# Reshaping a nanobody's interface with a DUF3024 protein

Our target is a DUF3024 domain-containing protein from Actinomycetes. The site combines a helical stretch, part of a strand and nearby loops, and it mixes hydrophobic side chains with polar and charged ones.

Target sequence: MAAVSTPEIHVRRIASYCAGRVPNHLRDQVQVVHNVRGSAVTIIETRPPWDGSDGEWTRRPIAQLRYDRRRWRLWWPDRRNRWHAVDAPAAHSPDPLLEILDDPTRAPFW

Starting nanobody sequence: EVQLQASGGGFVQPGGSLRLSCAASGYTIRLFDMGWFRQAPGKEREFVSAIRYDRGGDTYYADSVKGRFTISRDNSKNTVYLQMNSLRAEDTATYYCAPVTLVSGSWRASPNTYWGQGTQVTVSS

All structures and binding effects here are computed, not measured at the bench. Residues are numbered sequentially along each chain, without an antibody numbering scheme.

In the starting model, the binder's CDR1 loop lies against the target's helical stretch and Trp110, while CDR2 meets target Arg47 and Trp50. CDR3 touches target His25, Leu26 and Gln29. We build each variant on the running best, which for now is the starting design.

## Arg30Ile, Arg52Lys and Val100Asn

We begin with Arg30Ile, Arg52Lys and Val100Asn, one substitution in each CDR, and the variant is predicted to bind worse. The original arginines rest against target Trp110 and Trp50, respectively, while Val100 grazes target Gln29. Afterward, the binder cannot be placed reliably. Arginine's flat, charged tip suits aromatic rings, which may matter here, but we cannot separate the three effects.

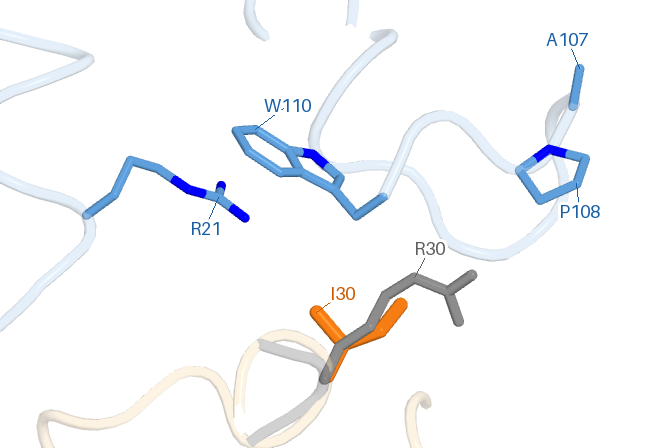
Arg30Ile is shown with the old side chain in gray, the new one in orange, and target Arg21, Ala107, Pro108 and Trp110 in blue. Each close-up shows one of several predicted models, with close polar atoms joined by dashes; the text goes by what most predictions agree on, which may be fewer bonds.

## Tyr27Ser

With Tyr27Ser in CDR1, predicted affinity is lower than the starting design's. The tyrosine ring covers target Pro23 and Leu26, a hydrophobic pair, whereas the serine variant has no dependable pose. A small polar side chain probably leaves that patch uncovered, so we keep tyrosine.

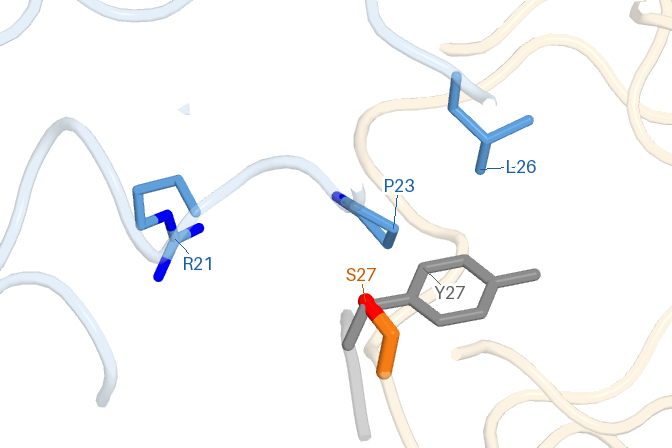
Tyr27Ser appears beside target Arg21, Pro23 and Leu26.

## Asn112Ser

Asn112Ser in CDR3 leaves predicted affinity essentially unchanged. Both side chains only brush target His25, so exchanging one small polar residue for another seems to put little at stake. The substitution is not carried forward.

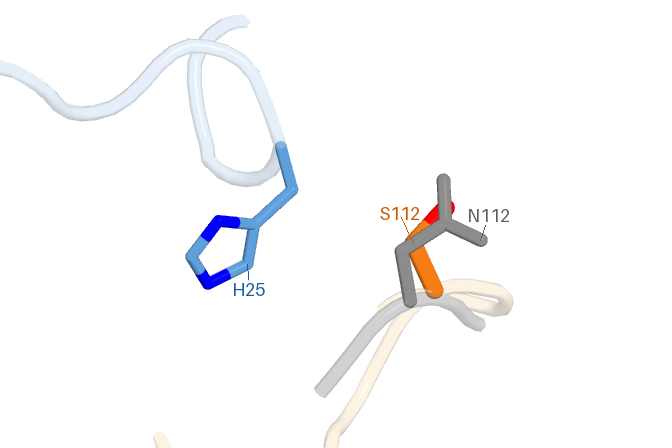
Asn112Ser is drawn with target His25.

## Tyr27Arg

Back in CDR1, Tyr27Arg is predicted to bind worse. Tyrosine offers target Pro23 and Leu26 a broad ring, and the arginine model is too uncertain to show what replaces that contact. Taken with serine, this suggests that the patch prefers a largely nonpolar surface, which length alone does not supply.

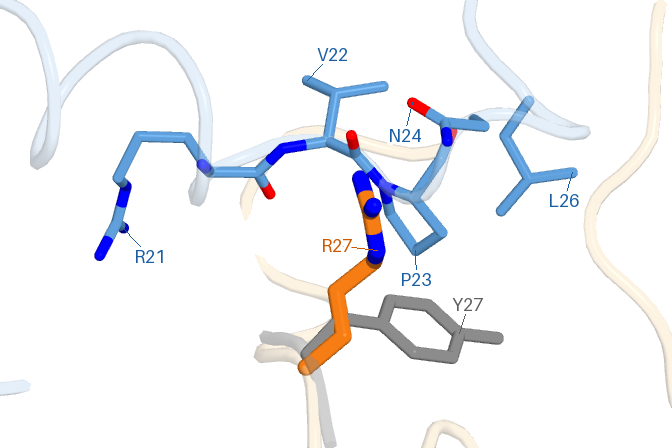
Tyr27Arg is overlaid on the earlier design's pose, near target Arg21, Pro23 and Leu26.

## Arg30Ile, Arg52Thr and Thr101Lys

Combining Arg30Ile, Arg52Thr and Thr101Lys across the three CDRs lowers predicted affinity. We remove the arginines that lie against target Trp110 and Trp50, along with the threonine that touches target Gln29. No trustworthy arrangement emerges. The shorter replacements may fail to reach the tryptophans, and lysine's own effect remains unknown.

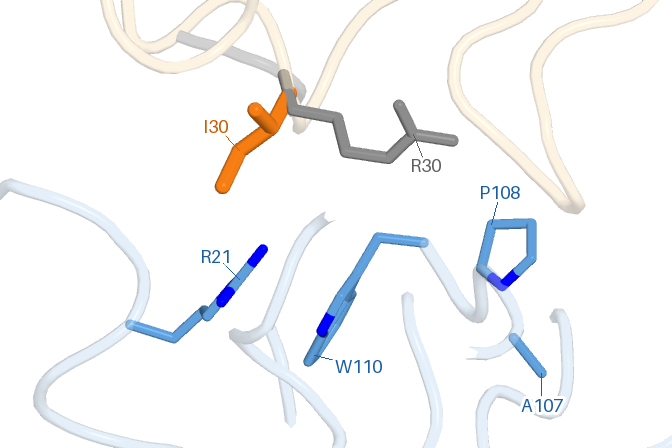
Arg30Ile is shown among target Arg21, Ala107, Pro108 and Trp110.

## Ser110Asn

The variant carrying Ser110Asn in CDR3 is predicted to bind worse. Serine makes a hydrogen bond to the backbone of target His25; with asparagine, the complex is poorly defined. Asparagine can form hydrogen bonds too, but its larger amide may not fit the geometry that suits a hydroxyl.

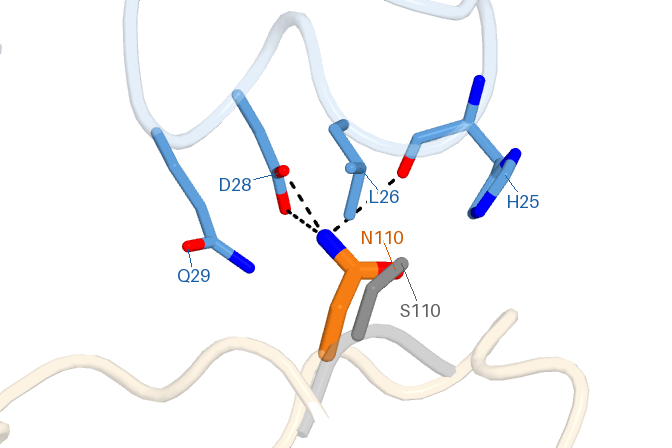
Ser110Asn appears with target His25, Leu26, Asp28 and Gln29.

## Phe32Leu

Now take Phe32Leu in CDR1, for which predicted affinity is lower. Phenylalanine nestles against target Val22, Leu26 and Val30, while the leucine variant gives no reliable contacts to compare. Since leucine is also hydrophobic, the ring's size and flat shape probably matter to this cluster.

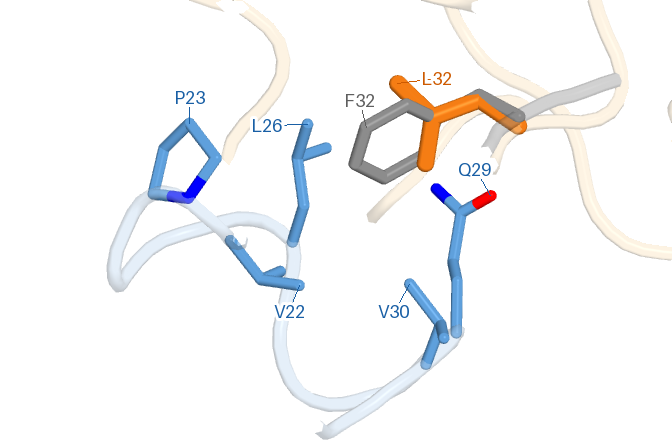
Phe32Leu is drawn with target Val22, Pro23, Leu26, Gln29 and Val30.

## Ser110Leu

Ser110Leu in CDR3 is predicted to bind worse than the starting design. Leucine has no hydroxyl to offer the backbone of target His25, and the binder's placement becomes uncertain. Added bulk could explain both this result and the asparagine one.

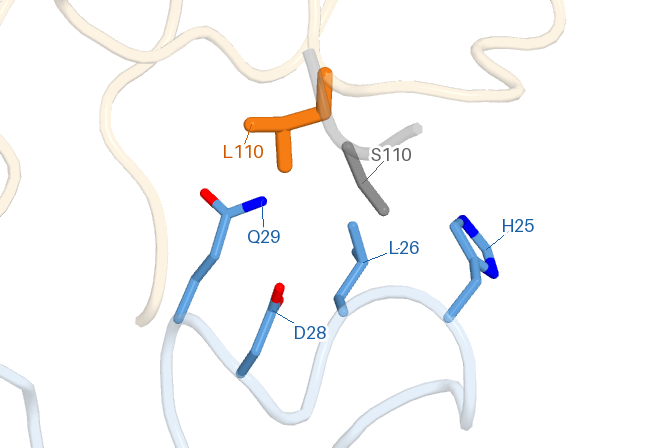
Ser110Leu is shown beside target His25, Leu26, Asp28 and Gln29.

## Leu31Asn, Tyr53Glu and Val100Asn

For Leu31Asn, Tyr53Glu and Val100Asn together, predicted affinity is lower. Beforehand, CDR1's Leu31 touches target Trp110 and hydrogen-bonds through its backbone to target Arg47. CDR2's Tyr53 also bonds to that arginine, lying against it and target Trp50, while CDR3's Val100 makes little contact.

The variant has no credible pose. Glutamate might seem a natural partner for arginine, but any attraction may be outweighed by the hydrophobic surface these substitutions remove.

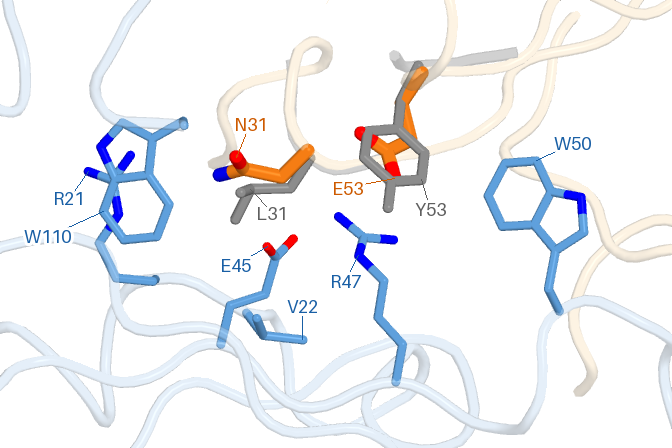
Leu31Asn and Tyr53Glu are overlaid on the earlier design's pose, with target Glu45, Arg47, Trp50 and Trp110.

## Asp54Asn, Thr101Gln and Leu102Phe

Asp54Asn in CDR2, with Thr101Gln and Leu102Phe in CDR3, gives a variant predicted to bind worse. Originally, binder Asp54 meets target Trp50, Thr101 meets target Gln29, and Leu102 just reaches target Gly52. The new model is too uncertain for contacts to explain the loss.

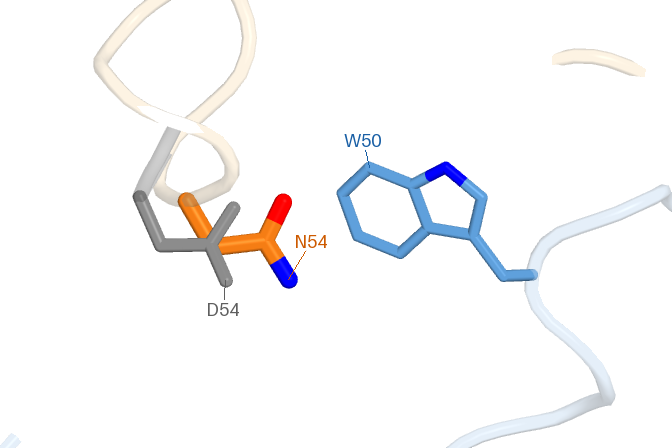
The binder's Asp54Asn is overlaid on the earlier design's pose beside target Trp50.

## Ser110Lys

When we make Ser110Lys in CDR3, predicted affinity is lower. A long, charged side chain replaces the hydroxyl that bonds to the backbone of target His25, and no clear pose results. Polar, hydrophobic and charged replacements now agree, suggesting that serine's compactness matters. The starting design remains the running best.

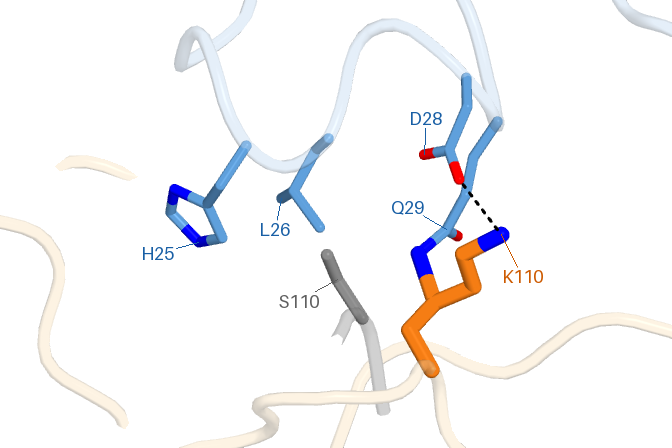
Ser110Lys is drawn with target His25, Leu26, Asp28 and Gln29.

## Thr101Arg

Thr101Arg in CDR3 is predicted to bind far better, and this variant becomes the running best. Threonine rests only against target Gln29. Arginine keeps that contact, reaches target Pro48 and hydrogen-bonds to the backbone of target Asp28. Elsewhere, binder Ser110 gains a hydrogen bond to target Gln29.

Notice that the bond to Asp28 involves its backbone, so we should not call it a salt bridge. The likely advantage is a long side chain that lies along the surface and delivers hydrogen-bond donors at its tip.

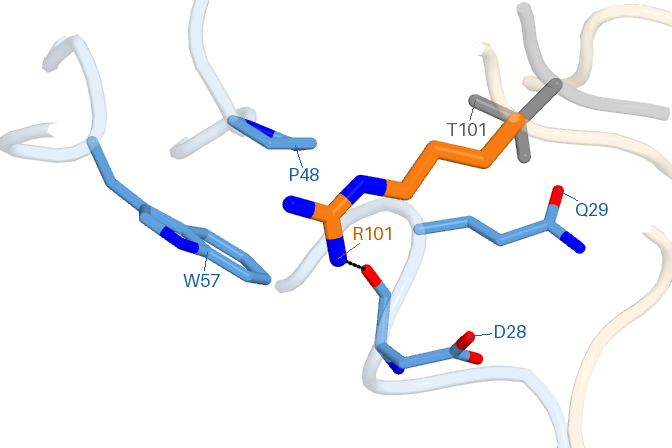
Thr101Arg appears with target Asp28, Gln29, Pro48 and Trp57.

## Leu102Tyr

Adding Leu102Tyr to CDR3 lowers predicted affinity relative to our new running best. Leucine lies against target Asp51 and Gly52, whereas tyrosine meets target Trp50. Hydrogen bonds disappear from binder Arg52 to the target's Trp50 backbone, from the binder's Pro99 backbone to target Gln29, and from binder Arg101 to the target's Asp28 backbone. In this setting, the larger ring seems to shift the surrounding interface, and we retain leucine.

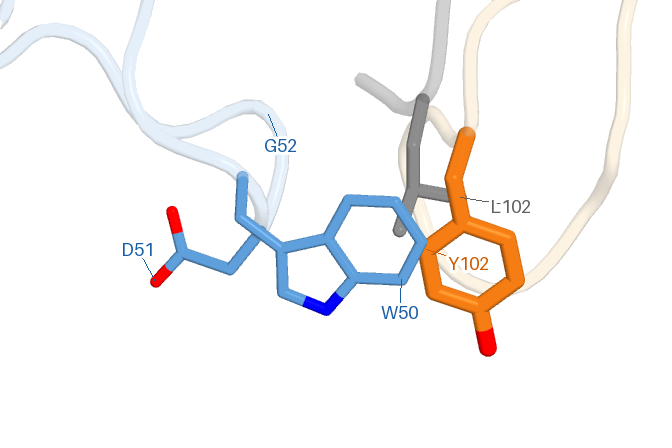
Leu102Tyr is shown with target Trp50, Asp51 and Gly52.

## Arg101Gln

With Arg101Gln in CDR3, the nanobody is predicted to bind far worse. Glutamine still touches target Gln29 but loses target Pro48 and the bond to the Asp28 backbone. The hydrogen bonds from binder Arg52 and Pro99 also vanish, and binder Leu102 trades target Gly52 for Trp50. Like threonine, glutamine is shorter than arginine, supporting the idea that arginine's reach helps seat the loop. Arginine stays.

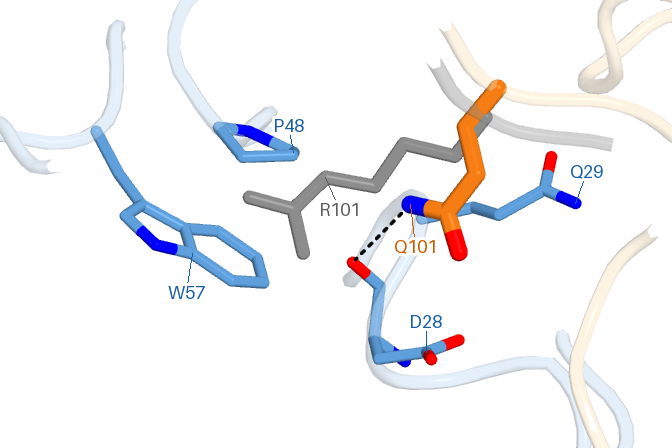
Arg101Gln is drawn with target Asp28, Gln29, Pro48 and Trp57.

## Asp54Tyr, Ser104Thr and Thr113Met

Next come Asp54Tyr in CDR2 and Ser104Thr and Thr113Met in CDR3, and predicted affinity is far lower. In the running best, binder Asp54 touches target Trp50, Ser104 shares a backbone-to-backbone hydrogen bond with target Gly52, and Thr113 skims target His25. The variant cannot be positioned with confidence. Every replacement is larger, so crowding is plausible, but we cannot blame any one of them.

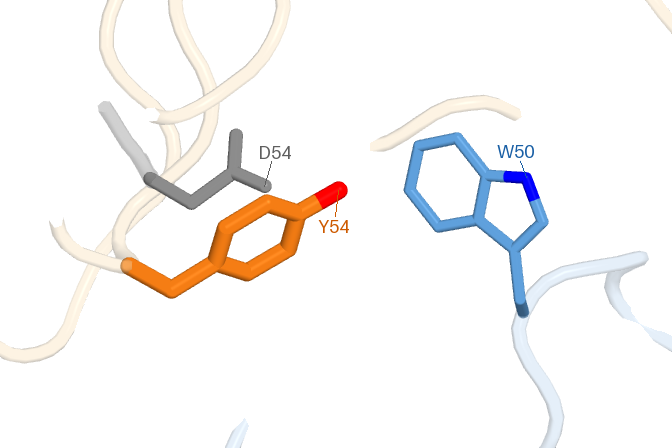
The binder's Asp54Tyr appears beside target Trp50.

## Ser110Leu with Arg101 in place

Ser110Leu, now made on the Arg101 design, is predicted to bind far worse. Here the CDR3 serine hydrogen-bonds to target Asp28 and Gln29. Leucine's side chain can make neither bond, and the model settles on no reliable arrangement. The preference for a small hydroxyl appears to hold in both backgrounds, so we keep serine.

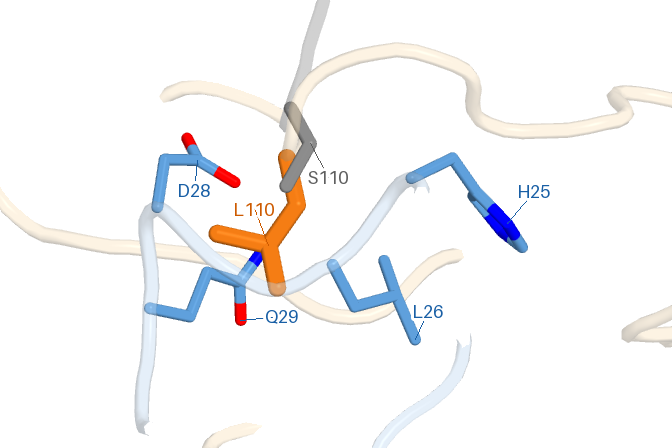
Ser110Leu is overlaid on the earlier design's pose, with target His25, Leu26, Asp28 and Gln29.

## Tyr27Phe, Leu102Tyr and Val103Arg

Tyr27Phe in CDR1, with Leu102Tyr and Val103Arg in CDR3, is predicted to bind better, and we carry all three forward. Phenylalanine preserves the contacts with target Pro23 and Leu26, suggesting that they need the ring more than the hydroxyl. Tyr102 now lies against target Asp51 and Gly52, as leucine does. Where Val103 hardly reaches target Gly52, Arg103 forms a salt bridge with target Asp54.

That charge pair is a plausible source of the gain, but no variant isolates it. Leu102Tyr alone lowers predicted affinity, so its companions may either offset its cost or help the ring sit differently.

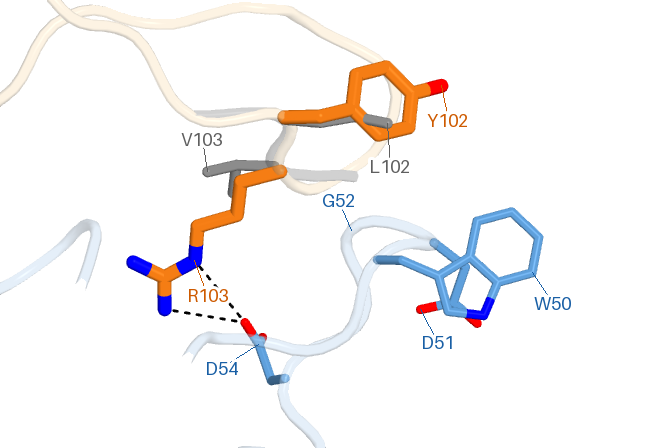
Leu102Tyr and Val103Arg are shown with target Trp50, Asp51, Gly52 and Asp54.

## What this target wants from a binder

The overall best design carries Tyr27Phe, Thr101Arg, Leu102Tyr and Val103Arg. It is predicted to bind far better than the start, although confidence in its modelled interface is only moderate.

Final sequence: EVQLQASGGGFVQPGGSLRLSCAASGFTIRLFDMGWFRQAPGKEREFVSAIRYDRGGDTYYADSVKGRFTISRDNSKNTVYLQMNSLRAEDTATYYCAPVRYRSGSWRASPNTYWGQGTQVTVSS

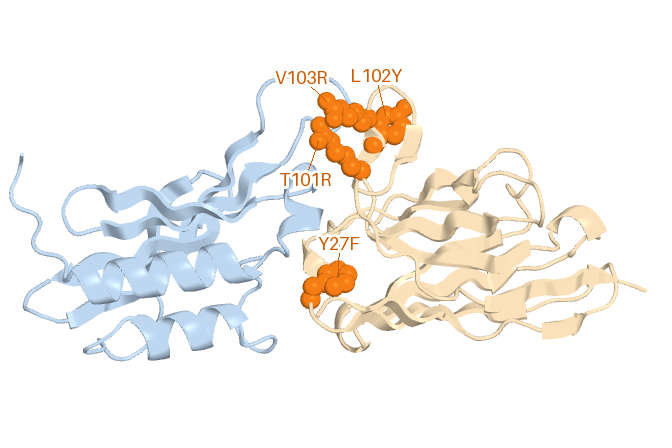
The whole final complex shows the target in pale blue, the binder in pale orange and the side chains that differ from the start as orange spheres.

The predictions most clearly favor arginine at binder position 101, spanning target Gln29 and Pro48 and bonding to the Asp28 backbone. Nearby, they favor a small serine at binder position 110. Over the target's hydrophobic patch around Leu26, they favor aromatic rings: tyrosine or phenylalanine at binder position 27, and phenylalanine at 32.

Other preferences are less certain because they come from combined substitutions. Binder Arg103 appears to suit the target's acidic loop, and Tyr102 is accepted in company with Arg103 and Phe27. The models also support retaining binder Arg30, Leu31, Arg52 and Tyr53 around target Arg47, Trp50 and Trp110, along with the backbone bond between binder Ser104 and target Gly52.

They argue against enlarging binder Ser110, shortening Arg101, removing the rings at 27 or 32, or introducing Tyr102 on its own. Overall, the predictions favor a binder that covers the hydrophobic patch with CDR1's rings and meets the neighboring polar groups with CDR3 side chains of suitable length.